The binder covers a largely hydrophobic stretch of helices, strands and loops, dotted with basic side chains, on a UDP-glycosyltransferase 87A2-like protein from fabid plants.

The target sequence, possibly a single domain, is: MNVTRLGNGVCHVVAMPYPGRGHVNPMINFCKILVSKTPNDILITFVVTEEWLGYIGADPKPDAIRFATIPNVVPSERQRAADFPSFYEAVMMKMEAPFERLLDLLEPPPTVIIGCVELRWPIALANRRTIPVKAFWTMSASFCSMLHHL

The starting design, a 90-residue helical minibinder, is: SNKMMKMFVIILDAIKDDEDITVEDKIDLFSFAGGTDDKKERKEFIKKRLRLINKVIKRAKKIKDKKERKETLKAARELRKMIIEEYKNN

Backbone model:
Amino acid sequence: MNVTRLGNGVCHVVAMPYPGRGHVNPMINFCKILVSKTPNDILITFVVTEEWLGYIGADPKPDAIRFATIPNVVPSERQRAADFPSFYEAVMMKMEAPFERLLDLLEPPPTVIIGCVELRWPIALANRRTIPVKAFWTMSASFCSMLHHL
Amino acid sequence: SNKMMKMFVIILDAIKDDEDITVEDKIDLFSFAGGTDDKKERKEFIKKRLRLINKVIKRAKKIKDKKERKETLKAARELRKMIIEEYKNN
């Protein structure tokens, strides 16, 4: 979908990060940069769990970025530290359904979905709904290694 | 990481006023090609990103301030190198 068409469409980006500190913060920062460089053309719905919304708190953000929540269907951050395999399994198995229900409620309808490259279910969901989807690389350990070797 | 975000800021600044580059084009430039299993579609997406970054490099060469030009070219060439590597791996 091309937002530069006459008739004035706002590009509604839905961002779905992997729910972890190493993914949420880089994706929020990318969204802030994108908004600052495309004023008046973009609305971002940044999707987090209820728990993560609490961690983010009241930090300043542009008006063009709004948060939306899905229920805490994954273990807490404390439980993640204690049992990462179970946390990872919940992320891959339990977040899609509540995210899909959220998408049905969003106004305006999503123009594009951005998910972390680590999440496969947002890609499958977006394709089923004929919503453009992009994979964003927000976890930087491997990415930073590639940059150092360049 | 802070280095990656700095690269994105520099590149986005270089194209912020280009009326021919859409919001979706800006998103595509920094997106990974993992959004499709179809090899042909992945390669076409990567080619689009290559065209976009080459446009950034062309604009960067015209920047008057020497320090800004050098920083912008470095950032854009680094991203282009990554896009080319992604193409080779698909």
């Amino acid at each position: 979908m091309n937002v530069t068409r006459l008739g004035n469409g706002v590009c509604h980006v839905v961002a779905m990060p992997y729910p972890g500190r190493g993914h949420v913060n880089p994706m929020i920062n990318f969204c802030k940069i994108l908004v600052s460089k495309t004023p008046n053309d973009i609305l971002i719905t940044f999707v987090v769990t209820e728990e993560w919304l609490g961690y983010i708190g009241a930090d300043p953000k542009p008006d063009a970025i709004r948060f939306a929540t899905i229920p805490n269907v994954v273990p807490s951050e404390r439980q993640r530290a204690a049992d990462f395999p179970s946390f990872y399994e919940a992320v891959m198995m339990k977040m899609e359904a509540p995210f899909e229900r959220l998408l049905d409620l969003l106004e305006p309808p999503p123009t594009v979905i951005i998910g972390c490259v680590e999440l496969r279910w947002p890609i499958a969901l977006a394709n089923r709904r004929t919503i453009p989807v992009k994979a964003f690389w927000t976890m930087s350990a491997s990415f930073c290694s590639m940059l150092h070797h360049l | 990481s802070n280095k990656m975000m700095k690269m994105f800021v520099i590149i986005l600044d270089a194209i912020k006023d280009d009326e021919d580059i859409t919001v979706e084009d800006k998103i595509d430039l920094f997106s990974f090609a993992g959004g499709t299993d179809d090899k042909k579609e992945r390669k076409e997406f990567i080619k689009k990103r290559l065209r976009l970054i080459n446009k950034v490099i062309k604009r960067a060469k015209k920047i008057k301030d020497k320090k800004e030009r050098k920083e912008t070219l470095k950032a854009a060439r680094e991203l282009r190198k990554m896009i080319i590597e992604e193409y080779k791996n698909n």

Every structure here, and every verdict on whether binding rises, falls or holds, comes from computation rather than measurement. Each design modifies the best one so far, called the incumbent.

## Design 1

Q: Following D28S and M82E, how does the binder compare with the start?

A: It is predicted to bind better and becomes the incumbent. On binder helix 2, position 28 trades a salt bridge with target Lys134 for a hydrogen bond, while neighbouring Ile27 gains target Val13. On helix 4, Glu82 gives up methionine's packing against target Leu147. Either substitution could be responsible.

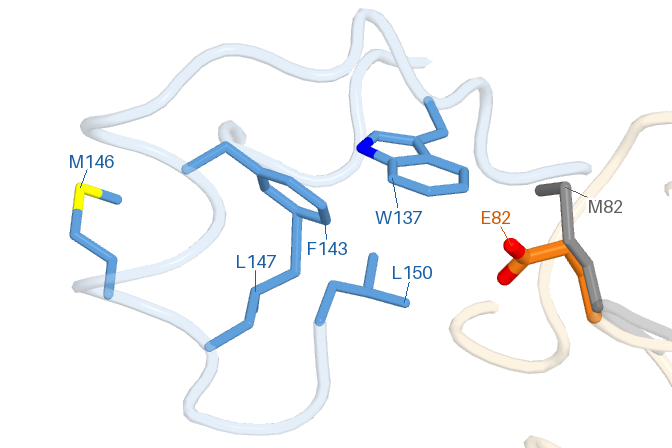
M82E is shown near target Trp137, Phe143 and Leu147, with the old side chain gray, the new orange and target residues blue. Here and below, any dashes link polar atoms that lie close in one sampled model; the discussion ignores those that don't recur across predictions.

## Design 2

Q: What do L12P and E82H do to affinity?

A: Predicted affinity falls sharply, and the binder cannot be placed reliably. Its Leu12 lay against target Lys37, whereas Glu82 had no steady partner. Proline probably disrupts helix 1, though the histidine may contribute.

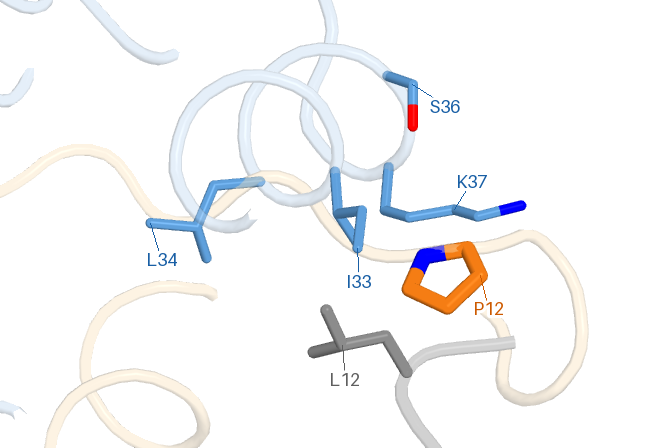
L12P, laid onto the earlier design's pose, is shown near target Ile33, Leu34 and Lys37.

## Design 3

Q: Would we regret ordering G35W?

A: No, modelled binding improves, and the substitution stays. This loop glycine made a backbone hydrogen bond to target Asn127; tryptophan rests against target Val133, plausibly burying surface that glycine cannot cover. Binder Met4 also gains target Trp137.

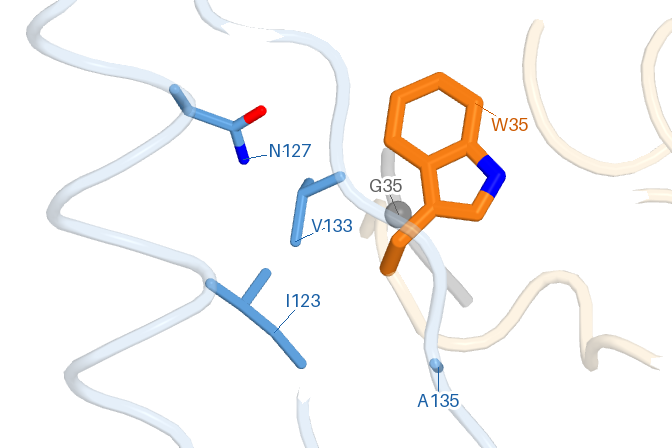
G35W is shown near target Ile123, Asn127 and Val133.

## Design 4

Q: With M4L, how does binding compare with the incumbent's?

A: It is predicted to be better, so Leu4 is kept. This helix 1 position switches its packing from target Trp137 to Thr138, and binder Lys26 engages target Leu34 and the Lys37 backbone. The branched, less flexible leucine may seat the helix better.

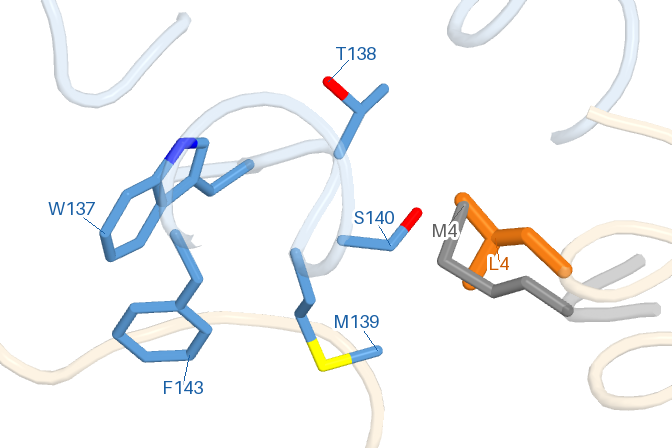
M4L is shown near target Trp137, Thr138 and Met139.

## Design 5

Q: How do M5S and D37M affect affinity?

A: Computed affinity decreases. Binder Met5 covered target Pro26, Asn29 and Ile33, but the small serine only grazes the last two. In the binder's loop, Met37 forfeits aspartate's salt bridge to target Arg120. Either loss could matter.

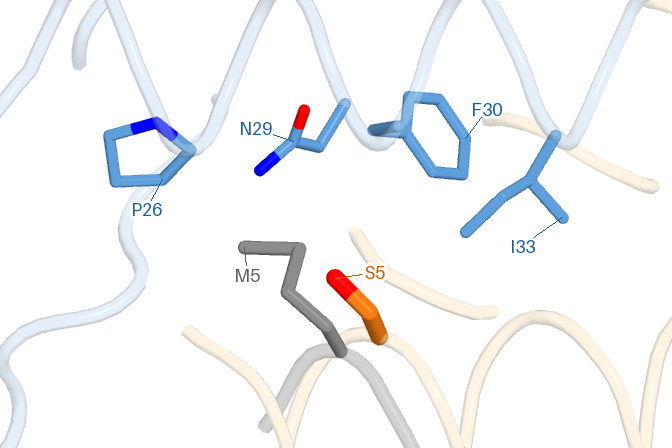
M5S is shown near target Pro26, Asn29 and Ile33.

## Design 6

Q: Is V9R an order we would regret?

A: Not really; expected binding is about the same, and the incumbent stands. On helix 1, arginine lies against target Ile33 as valine did, presumably using its aliphatic stem. Added packing elsewhere brings no evident benefit.

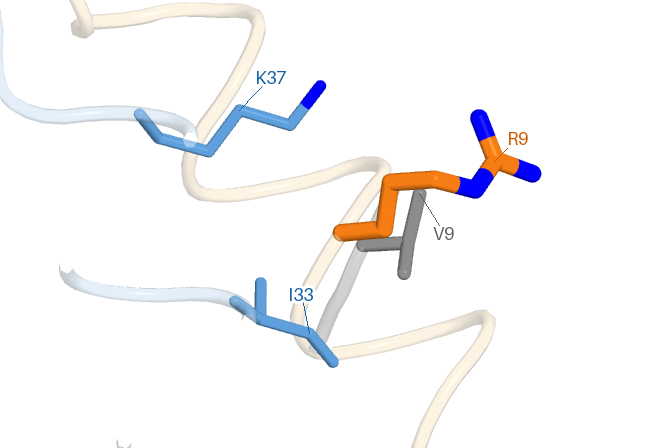
V9R is shown near target Ile33 and Lys37.

## Design 7

Q: How does the binder fare after K26Q?

A: It is predicted to bind far worse, with no dependable pose. From helix 2, Lys26 packed against target Leu34 and hydrogen-bonded to the target's Lys37 backbone. The shorter, neutral glutamine may be unable to do both.

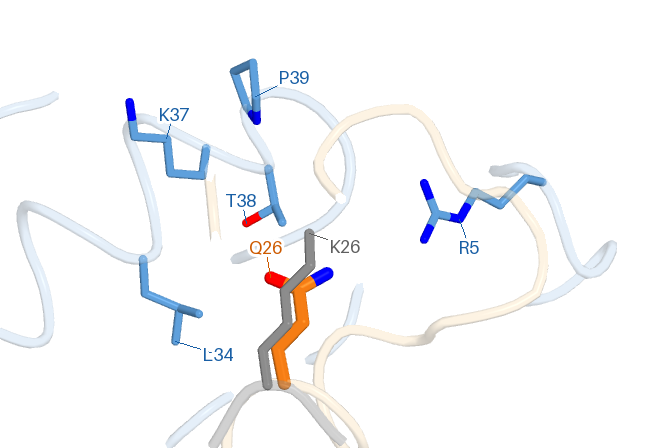
K26Q is shown near target Leu34, Lys37 and Thr38.

## Design 8

Q: What is the effect of L12I and S31G on affinity?

A: Modelled affinity drops steeply, and the binder's placement becomes uncertain. Its Leu12 met target Lys37, while its loop residue Ser31 brushed target Lys134 and Ala135. Beta-branching in a helix or a loosened loop could each be to blame.

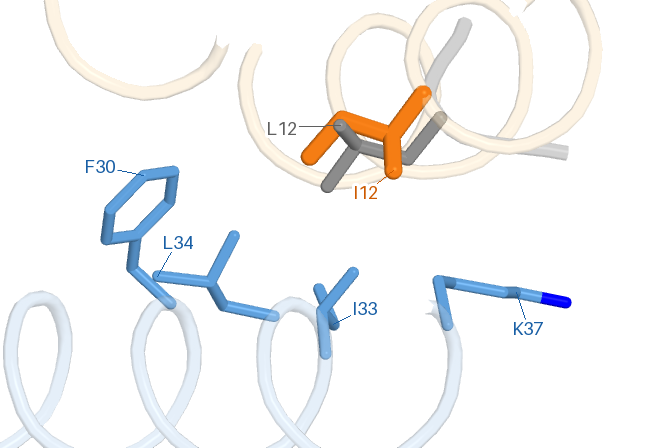
L12I is shown near target Phe30, Leu34 and Lys37.

## Design 9

Q: Would we be sorry to order W35G with D37T?

A: Probably; predicted binding is much worse. The binder's loop loses its hold on target Val133 and Asn127, along with the salt bridge to target Arg120. Removing tryptophan undoes an earlier gain, but threonine's share cannot be separated.

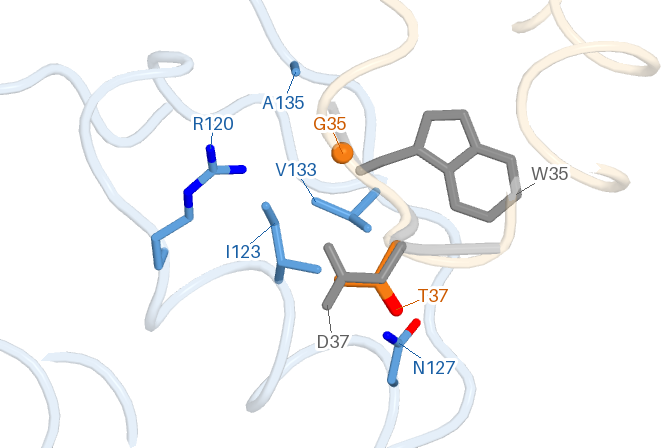
W35G and D37T are shown near target Arg120, Asn127 and Val133.

## Design 10

Q: Following E82I, how does the binder compare with the incumbent?

A: It is expected to bind worse. Isoleucine reaches target Trp137 and Met146, where glutamate had no stable contact, but binder Leu4, Phe8 and Lys26 all lose packing. The local gain seems to cost fit elsewhere.

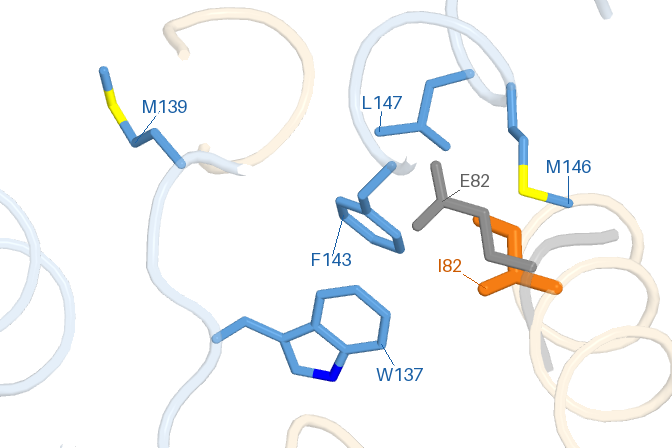
E82I is shown near target Trp137, Phe143 and Met146.

## Design 11

Q: What happens to affinity with S28D?

A: Computed affinity falls greatly. The salt bridge to target Lys134 returns in place of serine's hydrogen bond, but the binder shifts: its Ile27 leaves target Val13, and its Trp35 loses target Asn127. This lone reversal suggests that serine permits a seating worth more than the charge pair.

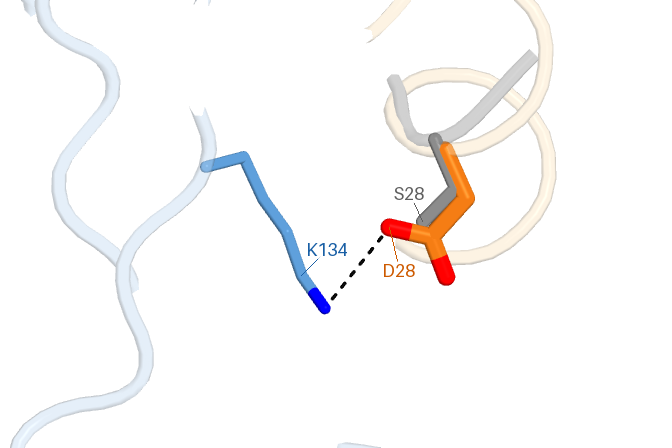
S28D is shown beside target Lys134.

## Design 12

Q: Would ordering K16L be cause for regret?

A: Probably, as modelled binding is far weaker. This loop leucine presses against target Lys37, which lysine only skimmed, yet binder Leu4 loses target Thr138 and binder Trp35 loses target Asn127. Those distant losses may outweigh the new packing.

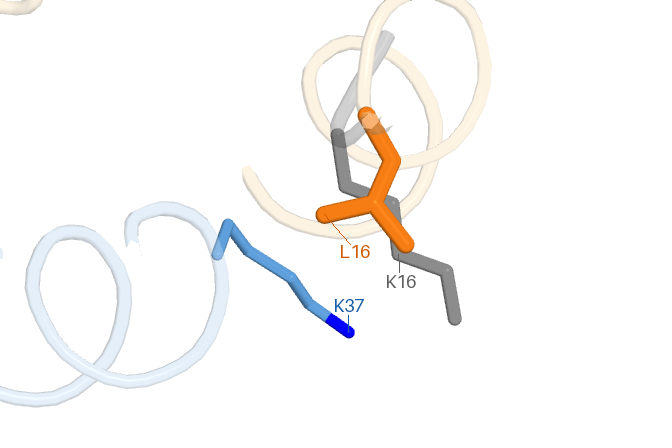
K16L is shown beside target Lys37.

## Design 13

Q: How does a binder carrying V9R and G34S compare?

A: It is predicted to bind better, and both are carried forward. Arg9 retains target Ile33, while the loop's Ser34, like glycine, touches the target only lightly. Binder Phe30 gains a backbone hydrogen bond with target Trp137, and binder Met7 reaches target Phe143, although the salt bridge to target Arg120 lapses. Since V9R alone was neutral, serine probably helps, alone or with arginine, perhaps by shaping the loop.

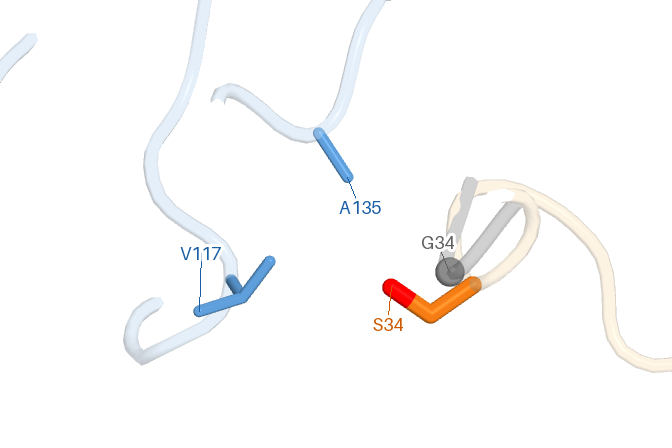
G34S is shown near target Val117 and Ala135.

## Design 14

Q: How does affinity respond to E78I?

A: Predicted affinity increases, giving a new incumbent. Glu78 on helix 4 had no lasting contact, whereas isoleucine nestles against target Phe143, Met146 and Leu150. A nonpolar side chain apparently suits this greasy patch, and binder helix 1 gains packing too.

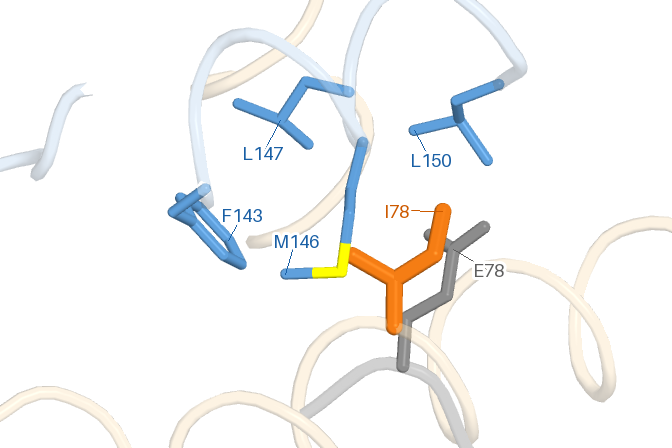
E78I is shown near target Phe143, Met146 and Leu150.

## Design 15

Q: Might we regret ordering S31M?

A: Probably; computed binding gets much worse. Where serine made glancing contact, methionine packs against target Phe30, Ile114 and Lys134 through Phe136. However, binder Lys26 loses its grip, and binder Lys48 approaches the like-charged target Lys134. The extra bulk may pry the interface out of position.

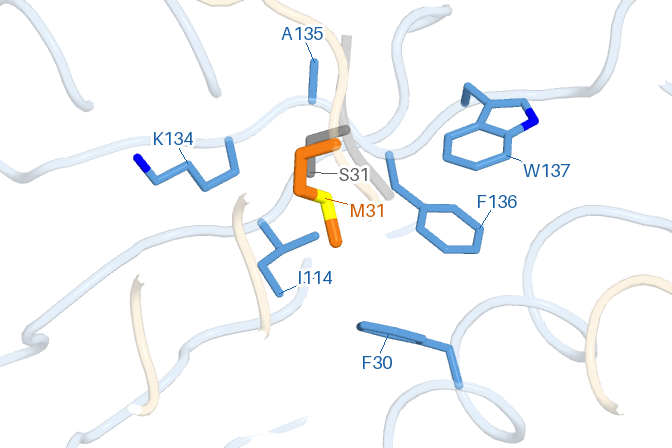
S31M is shown near target Phe30, Ile114, Lys134 and Phe136.

## Design 16

Q: After D13E, how does the binder measure up?

A: It is predicted to bind comparably, so Asp13 stays. Both acids on helix 1 pack against target Lys37 and form a salt bridge with it, suggesting that the flexible lysine accommodates either length.

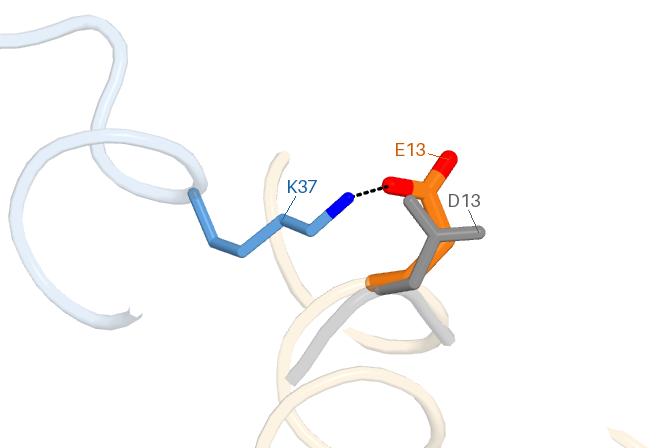
D13E is shown beside target Lys37.

## Design 17

Q: What effect do E24V and R49A have on affinity?

A: Expected affinity drops sharply. Glu24 on helix 2 spanned target Val112, Pro132 and Lys134; the shorter valine keeps only Val112. Position 49 on helix 3 has no steady target contact either way, but an indirect effect remains possible.

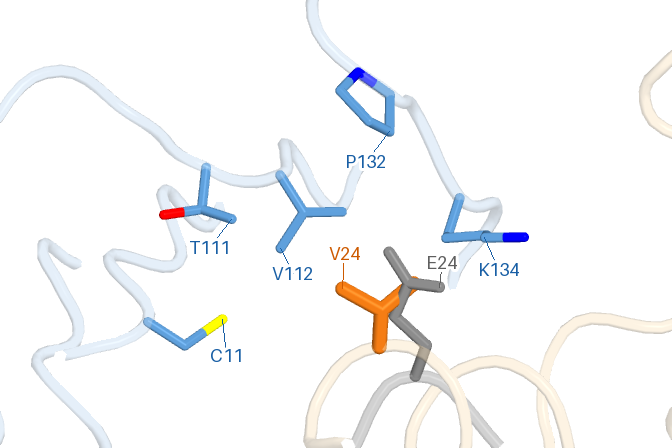
E24V is shown near target Val112, Pro132 and Lys134.

## Design 18

Q: Is M5S with K26L an order we would come to regret?

A: Probably; predicted binding is far poorer, and no trustworthy pose emerges. The pair replaces the methionine covering target Pro26, Asn29 and Ile33, and the lysine bonded to the target's Lys37 backbone. Leucine's side chain cannot donate that hydrogen bond, though both substitutions may hurt.

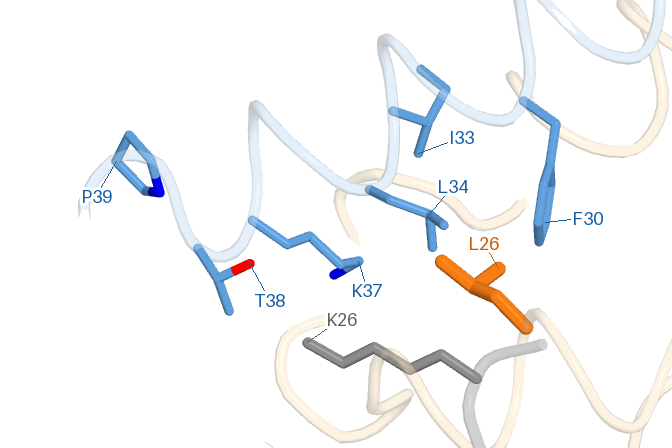
K26L is shown near target Leu34, Lys37 and Thr38.

## What the target wants

The best overall is design 14, predicted to bind far better than the start, with a confidently modelled interface. It carries M4L, V9R, D28S, G34S, G35W, E78I and M82E.

Its sequence is: SNKLMKMFRIILDAIKDDEDITVEDKISLFSFASWTDDKKERKEFIKKRLRLINKVIKRAKKIKDKKERKETLKAARILRKEIIEEYKNN

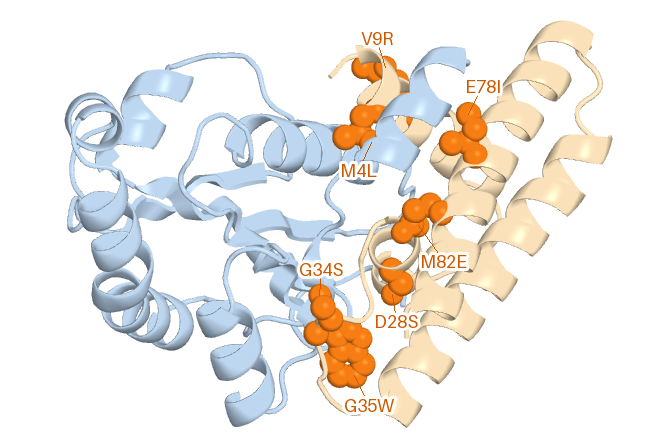
The final complex is shown with the target pale blue, the binder pale orange and side chains that differ from the start as orange spheres.

The predictions favor hydrophobic binder side chains at particular sites: Leu4 by target Trp137 and Met139, Trp35 on target Val133, and Ile78 among target Phe143, Met146 and Leu150. Binder Met5, Phe8, Leu12 and Ile27 cover the target helix running from Pro26 to Lys37.

Among polar binder residues, they favor Lys26 against the target's Lys37 backbone, either acid at 13, and serine over aspartate at 28. Ser34, Glu24 and Asp37, which pairs with target Arg120 again in the final model, also look useful, though that evidence comes from paired substitutions.

They disfavor bulk at binder position 31 and probably proline in helix 1. They also disfavor Leu16 and Ile82, where new hydrophobic contact comes with lost contacts elsewhere in the interface.